The target is small ribosomal subunit protein uS19 from Ehrlichia ruminantium.

Target sequence: MSRSIKKPPFCAPHVLRLVNKAIAQNKLNSIINIHSRSSVILNKFIGLTFGVYNGKTYVPVKVNDNMIGRKFGEFSPTRRYTGHVGDKKVSRK

Starting antibody Fv, numbered sequentially along each chain: VH: QVQLVQSGAEVKKPGASVKVSCKAFGYTFTKHLIHWVRQAPGQGLEWVGWINPDLGLTNYAQKFQGRVTMTRDTSISTAYMELSRLRSDDTAVYYCARTLPRDYALAIWGQGTMVTVSS VL: DIQMTQSPSSVSASVGDRVTIACRASESVYKYLNWYQQRPGKAPQLLIYAASNLASGVPSRFSGSGSGTDFTLTINSLQPEDFATYYCQQDLLGSETFGGGTKLEIK

Here is the predicted structure of the unmutated complex.
């Protein structure tokens, strides 16, 4: 029996605080390092570059319109990368 | 048809301000960044900044920080760039450009707006 | 800021020639590198994005390669319409920067 889980998109408060801090300081030309792989990418993040921790390094993830609603962790693979069915965007890694 | 149409040429004196408009057609205005890029006569391309039209988030090149303001009016799908305290070396063609879908490269360019600053 | 250095600043070539233009970033930009073509009196046009992908409508005689700090634009078998100025641009960081340009002139 599978359990249906209906939850709104999650974006960790500290990610939002880091983004707001960068905006307030006019420091959007730097990478915003985050650990929250489970946070959902929001439309207001388009144009921002995040360093998404994968357990070893911070992988650069610049947000575009195709990433909205997906999670940061999808773009910062851990040691084993298996790929995604239907992921057709151009890789910038 | 996706296009960006800019306001006409401007002639200004040193110390004045200029506001250039960029009207978007044929796409959802809030889904793509608008960049501003300038080119002085005979010179290369110089990035000025971008605006994310959704909430009006902006990012400016350090050189222009404190002198440039980028805004938008989503009800008429129009972006604006205002440059203050103009100098003669601000004389340039100012372009607006929109990003490629699903990417960041500048795929759609306005026709350019010549801004001439002379005494 | 990431500085982008293009070389050469200009090149003379003939129709049918193969031309290579280099672009170097002051620090790694991974594949966040684009190429633009600008004909005299015209707005720039996107040529290559993500280091090696042709933009829509760009002829296959254009190709891009590289990653990290060193990038190359190659034009095989030059055509008359290819005589223009070419710019590289990094778009990794929000403070996006262009190279100084390479003017390709007819010999």
């Amino acid at each position: 029996m599978s359990r249906s889980i209906k939850k709104p998109p999650f974006c960790a408060p500290h990610v939002l605080r880091l983004v707001n801090k960068a905006i307030a300081q006019n420091k959007l030309n730097s990478i915003i390092n985050i650990h929250s792989r489970s946070s959902v990418i929001l439309n207001k993040f388009i144009g921002l570059t995040f360093g998404v921790y994968n357990g070893k390094t911070y992988v650069p993830v610049k947000v575009n319109d195709n990433m909205i609603g997906r999670k940061f962790g999808e773009f910062s693979p851990t040691r084993r990368y298996t790929g995604h069915v239907g992921d057709k965007k151009v890789s910038r890694k | 048809q996706v296009q960006l149409v800019q306001s006409g040429a401007e002639v200004k004196k040193p110390g004045a301000s200029v506001k250039v408009s960029c009207k978007a057609f044929g796409y959802t205005f809030t889904k793509h960044l608008i960049h501003w890029v300038r080119q002085a006569p005979g010179q290369g391309l110089e990035w000025v900044g971008w605006i994310n039209p959704d909430l009006g988030l902006t990012n400016y090149a350090q050189k222009f920080q404190g002198r440039v303001t980028m805004t938008r009016d989503t009800s008429i799908s129009t972006a604006y760039m205002e440059l203050s305290r103009l100098r003669s070396d601000d004389t340039a063609v100012y372009y607006c450009a929109r990003t490629l879908p699903r990417d960041y490269a500048l795929a759609i360019w306005g026709q350019g707006t010549m801004v001439t600053v002379s005494s | 800021d990431i500085q982008m250095t293009q070389s050469p600043s200009s090149v003379s070539a003939s129709v049918g020639d193969r031309v290579t233009i280099a672009c170097r970033a002051s620090e790694s930009v991974y594949k966040y590198l684009n190429w633009y073509q600008q004909r005299p009196g015209k707005a720039p046009q996107l040529l290559i994005y993500a280091a090696s992908n042709l933009a829509s409508g760009v002829p296959s005689r254009f190709s891009g390669s590289g990653s990290g700090t060193d990038f190359t634009l190659t034009i095989n078998s030059l055509q008359p319409e290819d005589f223009a100025t070419y710019y590289c641009q990094q778009d990794l960081l929000g403070s996006e920067t262009f190279g100084g340009g390479t003017k390709l002139e007819i010999k």

All structures and binding changes here come from a model's predictions for each variant, not from measurements.

## Candidate 1

What happens when the starting design takes heavy-chain D54→H and light-chain Y32→D?

Computed binding drops sharply. The original aspartate hydrogen-bonds to target N43, while the tyrosine lies against target K62 and R92 and bonds to the K62 backbone. The mutant cannot be placed reliably, so neither mutation can be singled out.

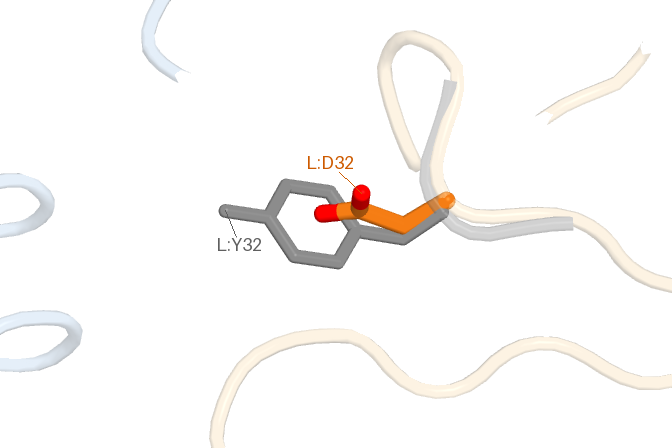
Light-chain Y32→D, with the old binder overlaid on the new pose: old side chain gray, new orange, and target residues, blue elsewhere, too distant to draw. Here and below, any dashes link polar atoms that lie close in one sampled model; the text follows the consensus of the predictions, so the two can differ.

## Candidate 2

How do light-chain Y30→D and N34→W fare together?

They bring a large predicted loss. Y30 originally rests on target P60 and K93, and N34 only grazes target R92. Lost aromatic packing or crowding by tryptophan could be responsible, but the new pose is too uncertain to tell.

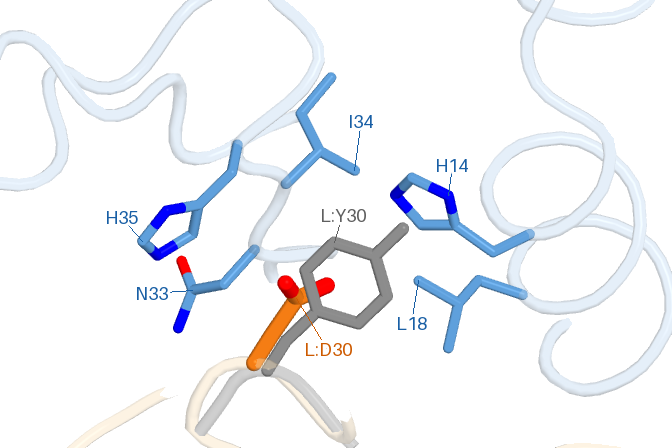
Light-chain Y30→D near target H14, L18 and H35, with the old binder overlaid on the new pose.

## Candidate 3

What does heavy-chain D54→S do alongside light-chain A50→E?

The pair scores below the starting design. Glutamate might seem a natural partner for target R92, which the alanine touches, while serine shortens the side chain that bonds to target N43. No dependable pose emerges to test either idea.

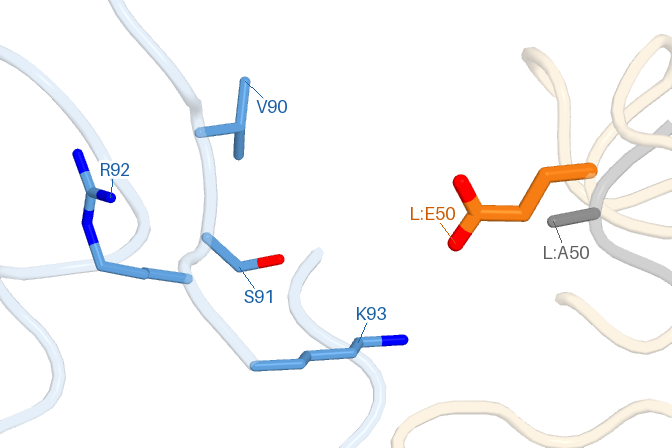
Light-chain A50→E beside target V90, S91, R92 and K93.

## Candidate 4

Does heavy-chain L57→I, in CDR-H2, make a difference?

It is predicted to bind more tightly and becomes the current lead. Leucine contacts target I23 and L28; isoleucine contacts I23 and K44. Heavy-chain W50 now covers target L28, and heavy-chain L55 reaches target N43. Moving the side chain's branch point may let the loop settle more snugly on this partly hydrophobic patch.

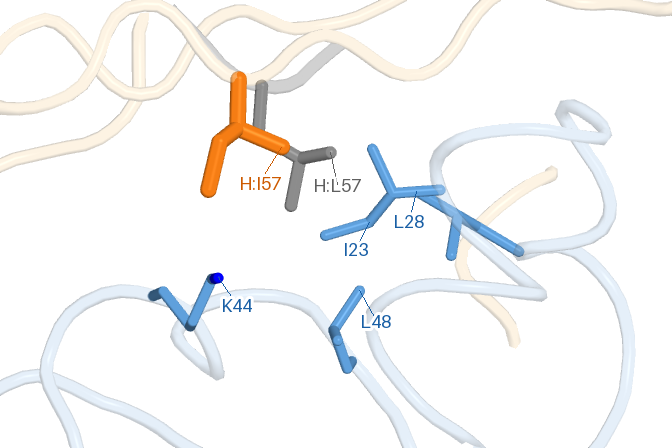
Heavy-chain L57→I among target I23, L28, K44 and L48.

## Candidate 5

What follows from heavy-chain R102→G in CDR-H3?

Computed binding goes up, and glycine is carried forward. Arginine's contact with target N66 disappears, but the backbone hydrogen bonds to target N64 and D65 remain. The backbone appears to do the useful work, perhaps more easily without a side chain to accommodate.

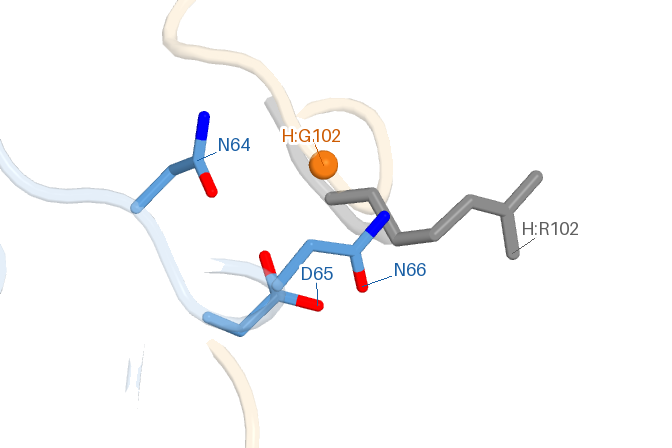
Heavy-chain R102→G beside target N64, D65 and N66.

## Candidate 6

What if heavy-chain G102→R is combined with heavy-chain Y104→R?

This scores far below the current lead. R102 regains target N66 but loses the backbone bond to target D65. Position 104 gives up its contacts with target V63, N64 and R92 and puts a positive charge near target K62. Repulsion plausibly contributes, despite new hydrogen bonds to target G47 and T49.

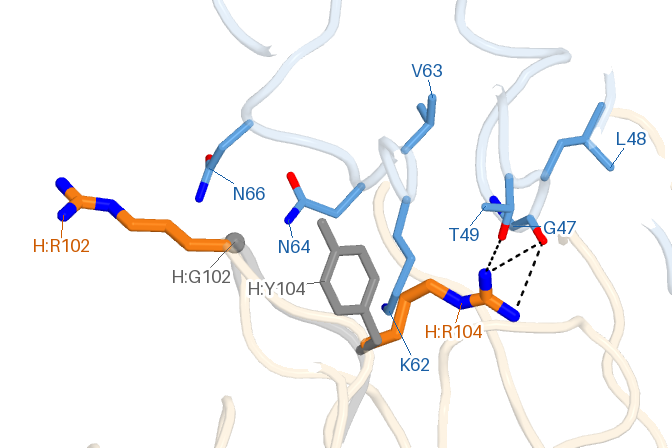
Heavy-chain Y104→R and G102→R with target G47, T49, K62, N64 and N66.

## Candidate 7

Where do light-chain Y32→F and N53→V leave the design?

Predicted binding is about the same, and neither is kept. Phenylalanine loses the hydrogen bond to the target K62 backbone but still lies against K62 and R92, suggesting that the hydroxyl is dispensable. Position 53 only skims the target with either side chain.

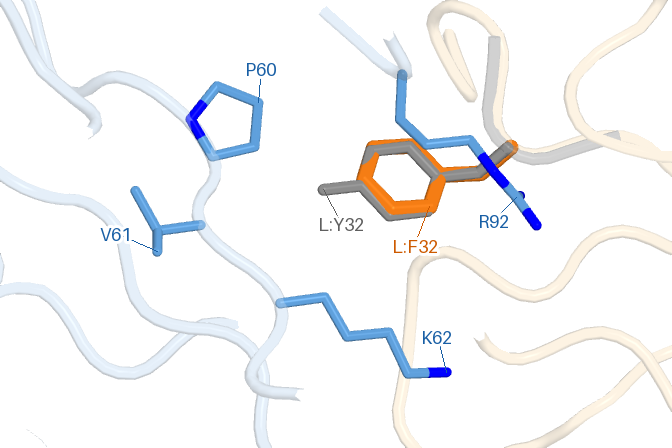
Light-chain Y32→F beside target P60, K62 and R92.

## Candidate 8

How does the design respond to heavy-chain L33→M and G102→L?

It is predicted to bind much more weakly. Methionine preserves the contact with target I46. Leucine at 102, like arginine in the sixth candidate, touches target N66 and loses the backbone bond to D65; heavy-chain N52 also loses its bonds to target N43. Bulk at 102 is suspect, though not tested alone here.

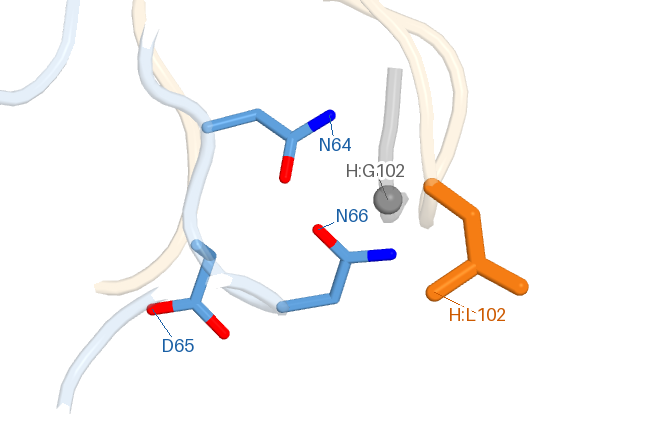
Heavy-chain G102→L next to target N64, D65 and N66.

## Candidate 9

What is the effect of light-chain Y32→W in CDR-L1?

The predicted loss is large. Tryptophan lies along target V90, S91 and R92, abandoning both the packing and the hydrogen bond at target K62. Since phenylalanine manages without that bond, the likelier problem is that the larger ring does not fit against K62.

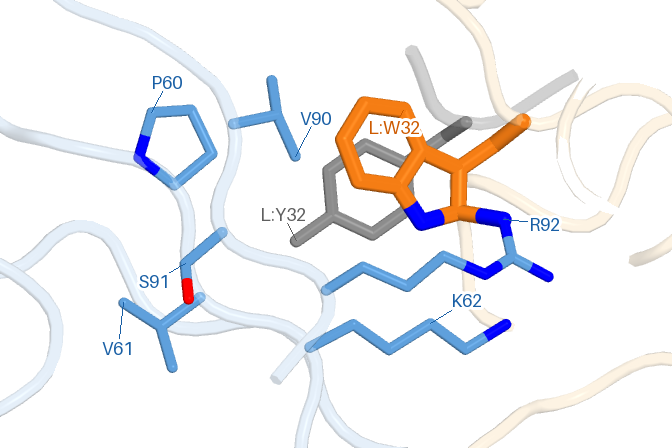
Light-chain Y32→W with target K62, V90, S91 and R92.

## Candidate 10

How does heavy-chain N59→Y compare with the current lead?

It scores about level and is not adopted. Asparagine touches target L28 and hydrogen-bonds to N29. Tyrosine spreads across target A22, I23, N26, L28 and L48 and bonds to the I23 backbone. Lost contacts, including those with target N29 and I31, may offset the broader footprint.

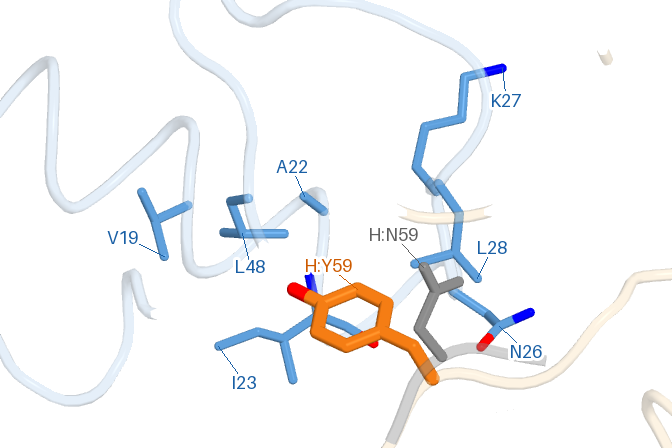
Heavy-chain N59→Y among target A22, I23, N26, L28 and L48.

## Candidate 11

What comes of heavy-chain A105→M in CDR-H3?

Computed binding goes down. Methionine, like alanine, merely brushes target R92. Meanwhile heavy-chain Y104 loses its bond to target N64, and light-chain L93 leaves target I31, so the added bulk may disturb the surrounding fit.

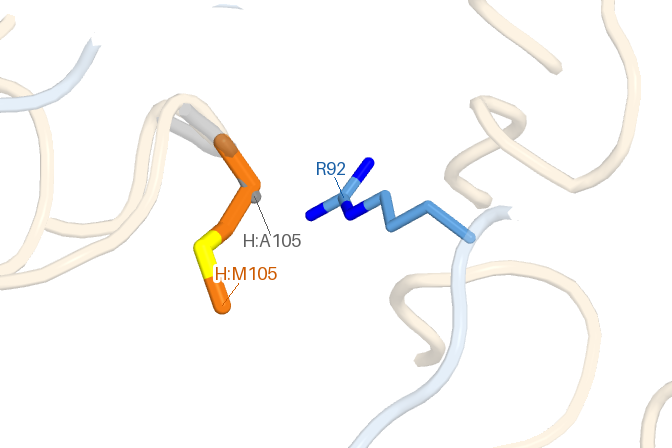
Heavy-chain A105→M near target R92.

## Candidate 12

What happens with heavy-chain Y104→N plus light-chain Y32→F?

The result is a predicted gain, and both enter the current lead. Asparagine covers less surface than tyrosine but stays against target K62, with a hydrogen bond to the backbone of V63 instead of K62. Phenylalanine sits on target P60 and K62. Its earlier appearance in a neutral pair hints that N104 matters more, but neither mutation is isolated.

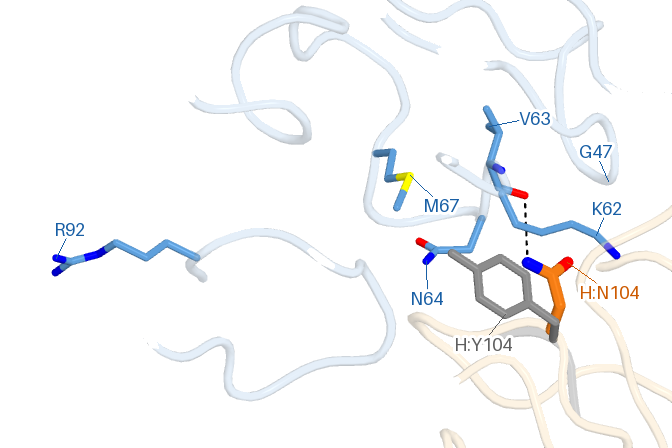
Heavy-chain Y104→N beside target K62, V63 and N64.

## Candidate 13

How do heavy-chain L55→T and light-chain L93→R fare?

This candidate is predicted to bind better, and both are kept. Threonine maintains the contact with target K44, while arginine retains target I31 and lets go of S30. Both replace leucine with something more polar, but the contacts do not explain the gain.

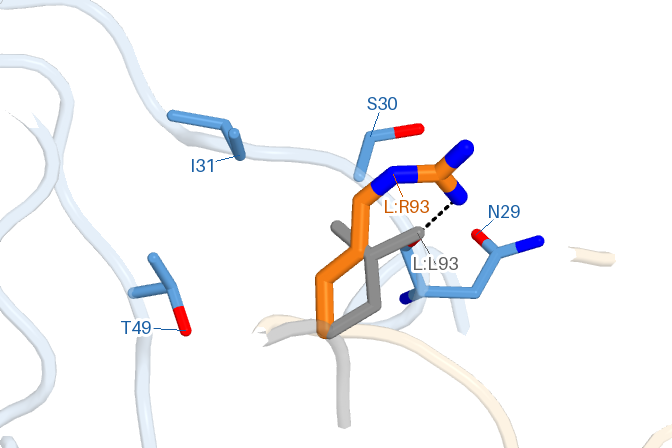
Light-chain L93→R near target N29, S30, I31 and T49.

## Candidate 14

Do light-chain F32→Y and D91→N shift the balance?

Computed binding hardly moves, so the current lead stands. Tyrosine adds hydrogen bonds to target R92 and the backbone of P60 and K62. Position 91 keeps its backbone bond to target K62 but, now uncharged, loses its salt bridge to R92. These effects may cancel.

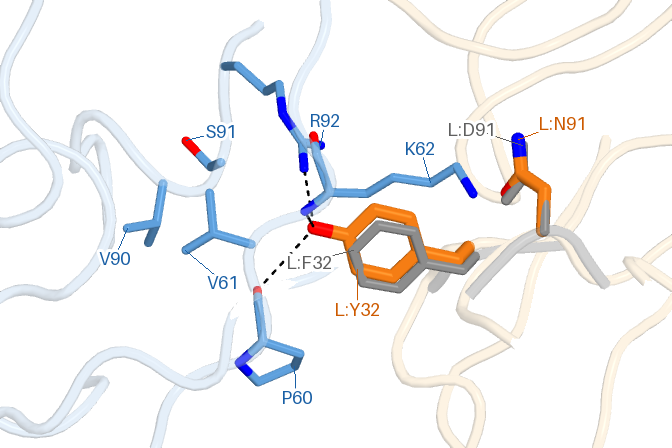
Light-chain F32→Y and D91→N with target P60, K62 and R92.

## Candidate 15

What results from heavy-chain D54→N with light-chain S95→P?

There is a slight predicted gain, and both are carried forward. In the preceding lead, D54 only rests against target N43; asparagine, able to donate as well as accept, adds a hydrogen bond. Proline grazes target N29 where serine has no steady contact, and the heavy-chain Y60 backbone gains a bond to that same residue. Either mutation could contribute.

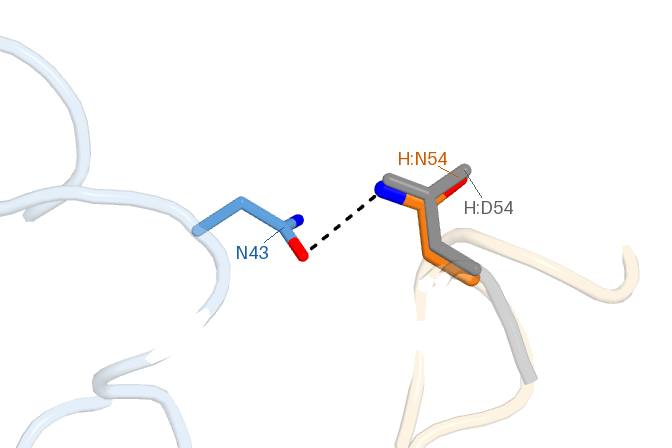
Heavy-chain D54→N beside target N43.

## Candidate 16

What do heavy-chain N52→T and T58→I do in CDR-H2?

They leave predicted binding essentially unchanged and are not retained. Threonine at 52 gives up the hydrogen bonds to target N43 and just brushes I46, while position 58 stays at the fringe near target L28. The contacts do not show why losing those bonds costs so little.

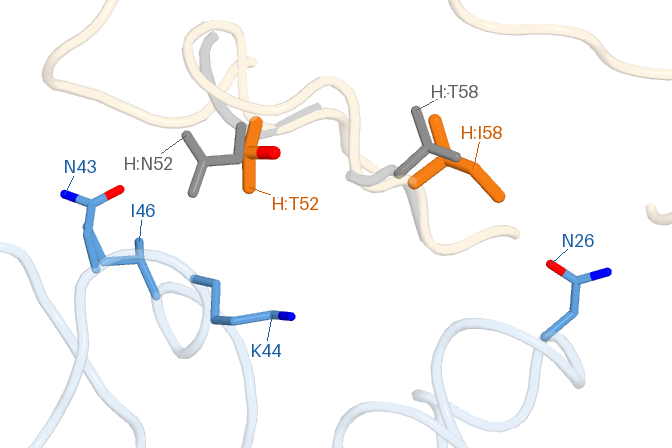
Heavy-chain N52→T and T58→I with target N26, N43, K44 and I46.

## Candidate 17

How does light-chain G94→N, in CDR-L3, turn out?

It is predicted to bind worse. Asparagine presses against target N29, which glycine only skims, but heavy-chain Y60 loses its bond to that residue and light-chain L92 loses target I31. A side chain here may displace useful neighbors or restrict the loop's shape.

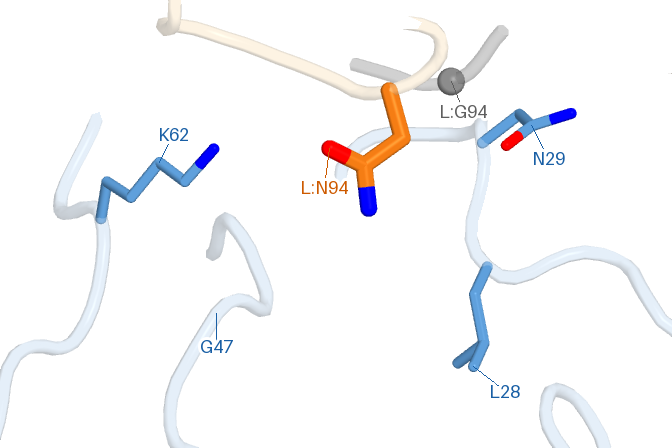
Light-chain G94→N near target L28, N29, G47 and K62.

## The design and the target's preferences

Candidate 15 is the best overall, predicted to bind far better than the start. It carries heavy-chain D54→N, L55→T, L57→I, R102→G and Y104→N, with light-chain Y32→F, L93→R and S95→P.

Its sequence: VH: QVQLVQSGAEVKKPGASVKVSCKAFGYTFTKHLIHWVRQAPGQGLEWVGWINPNTGITNYAQKFQGRVTMTRDTSISTAYMELSRLRSDDTAVYYCARTLPGDNALAIWGQGTMVTVSS VL: DIQMTQSPSSVSASVGDRVTIACRASESVYKFLNWYQQRPGKAPQLLIYAASNLASGVPSRFSGSGSGTDFTLTINSLQPEDFATYYCQQDLRGPETFGGGTKLEIK

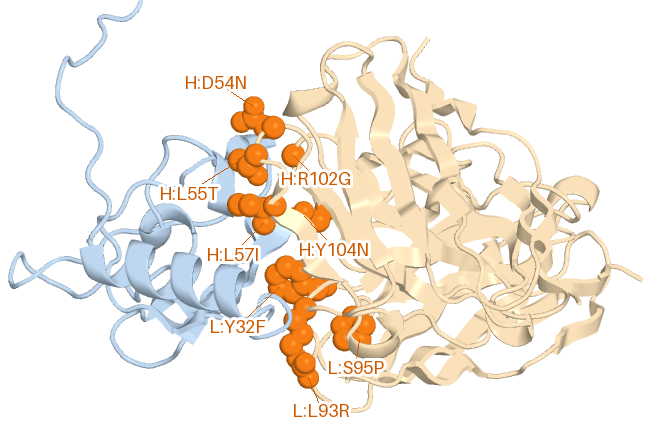
The final complex, with the target pale blue, the binder pale orange and side chains that differ from the start as orange spheres.

The predictions favor a binder that surrounds target K62. Light-chain E96 supplies a salt bridge, light-chain D91 a backbone hydrogen bond, and light-chain position 32 a phenylalanine or tyrosine ring. A compact, neutral asparagine suits heavy-chain 104, and glycine is preferred at heavy-chain 102, whose backbone bonds to target N64 and D65.

Heavy-chain L33, W50 and I57 provide hydrophobic cover for target I46, L48 and I23, with polar heavy-chain N52 and N54 meeting target N43. Light-chain Y30, L92 and R93 cover target P60 and I31.

The predictions argue against tryptophan at light-chain 32, asparagine in place of light-chain G94 and methionine in place of heavy-chain A105. Less certainly, because the mutations come in pairs, they disfavor aspartate at light-chain 30 or 32 and a positive charge beside target K62. Small residues at heavy-chain 102 and 105 and light-chain 94 appear to serve better than larger ones, even when those touch more of the target.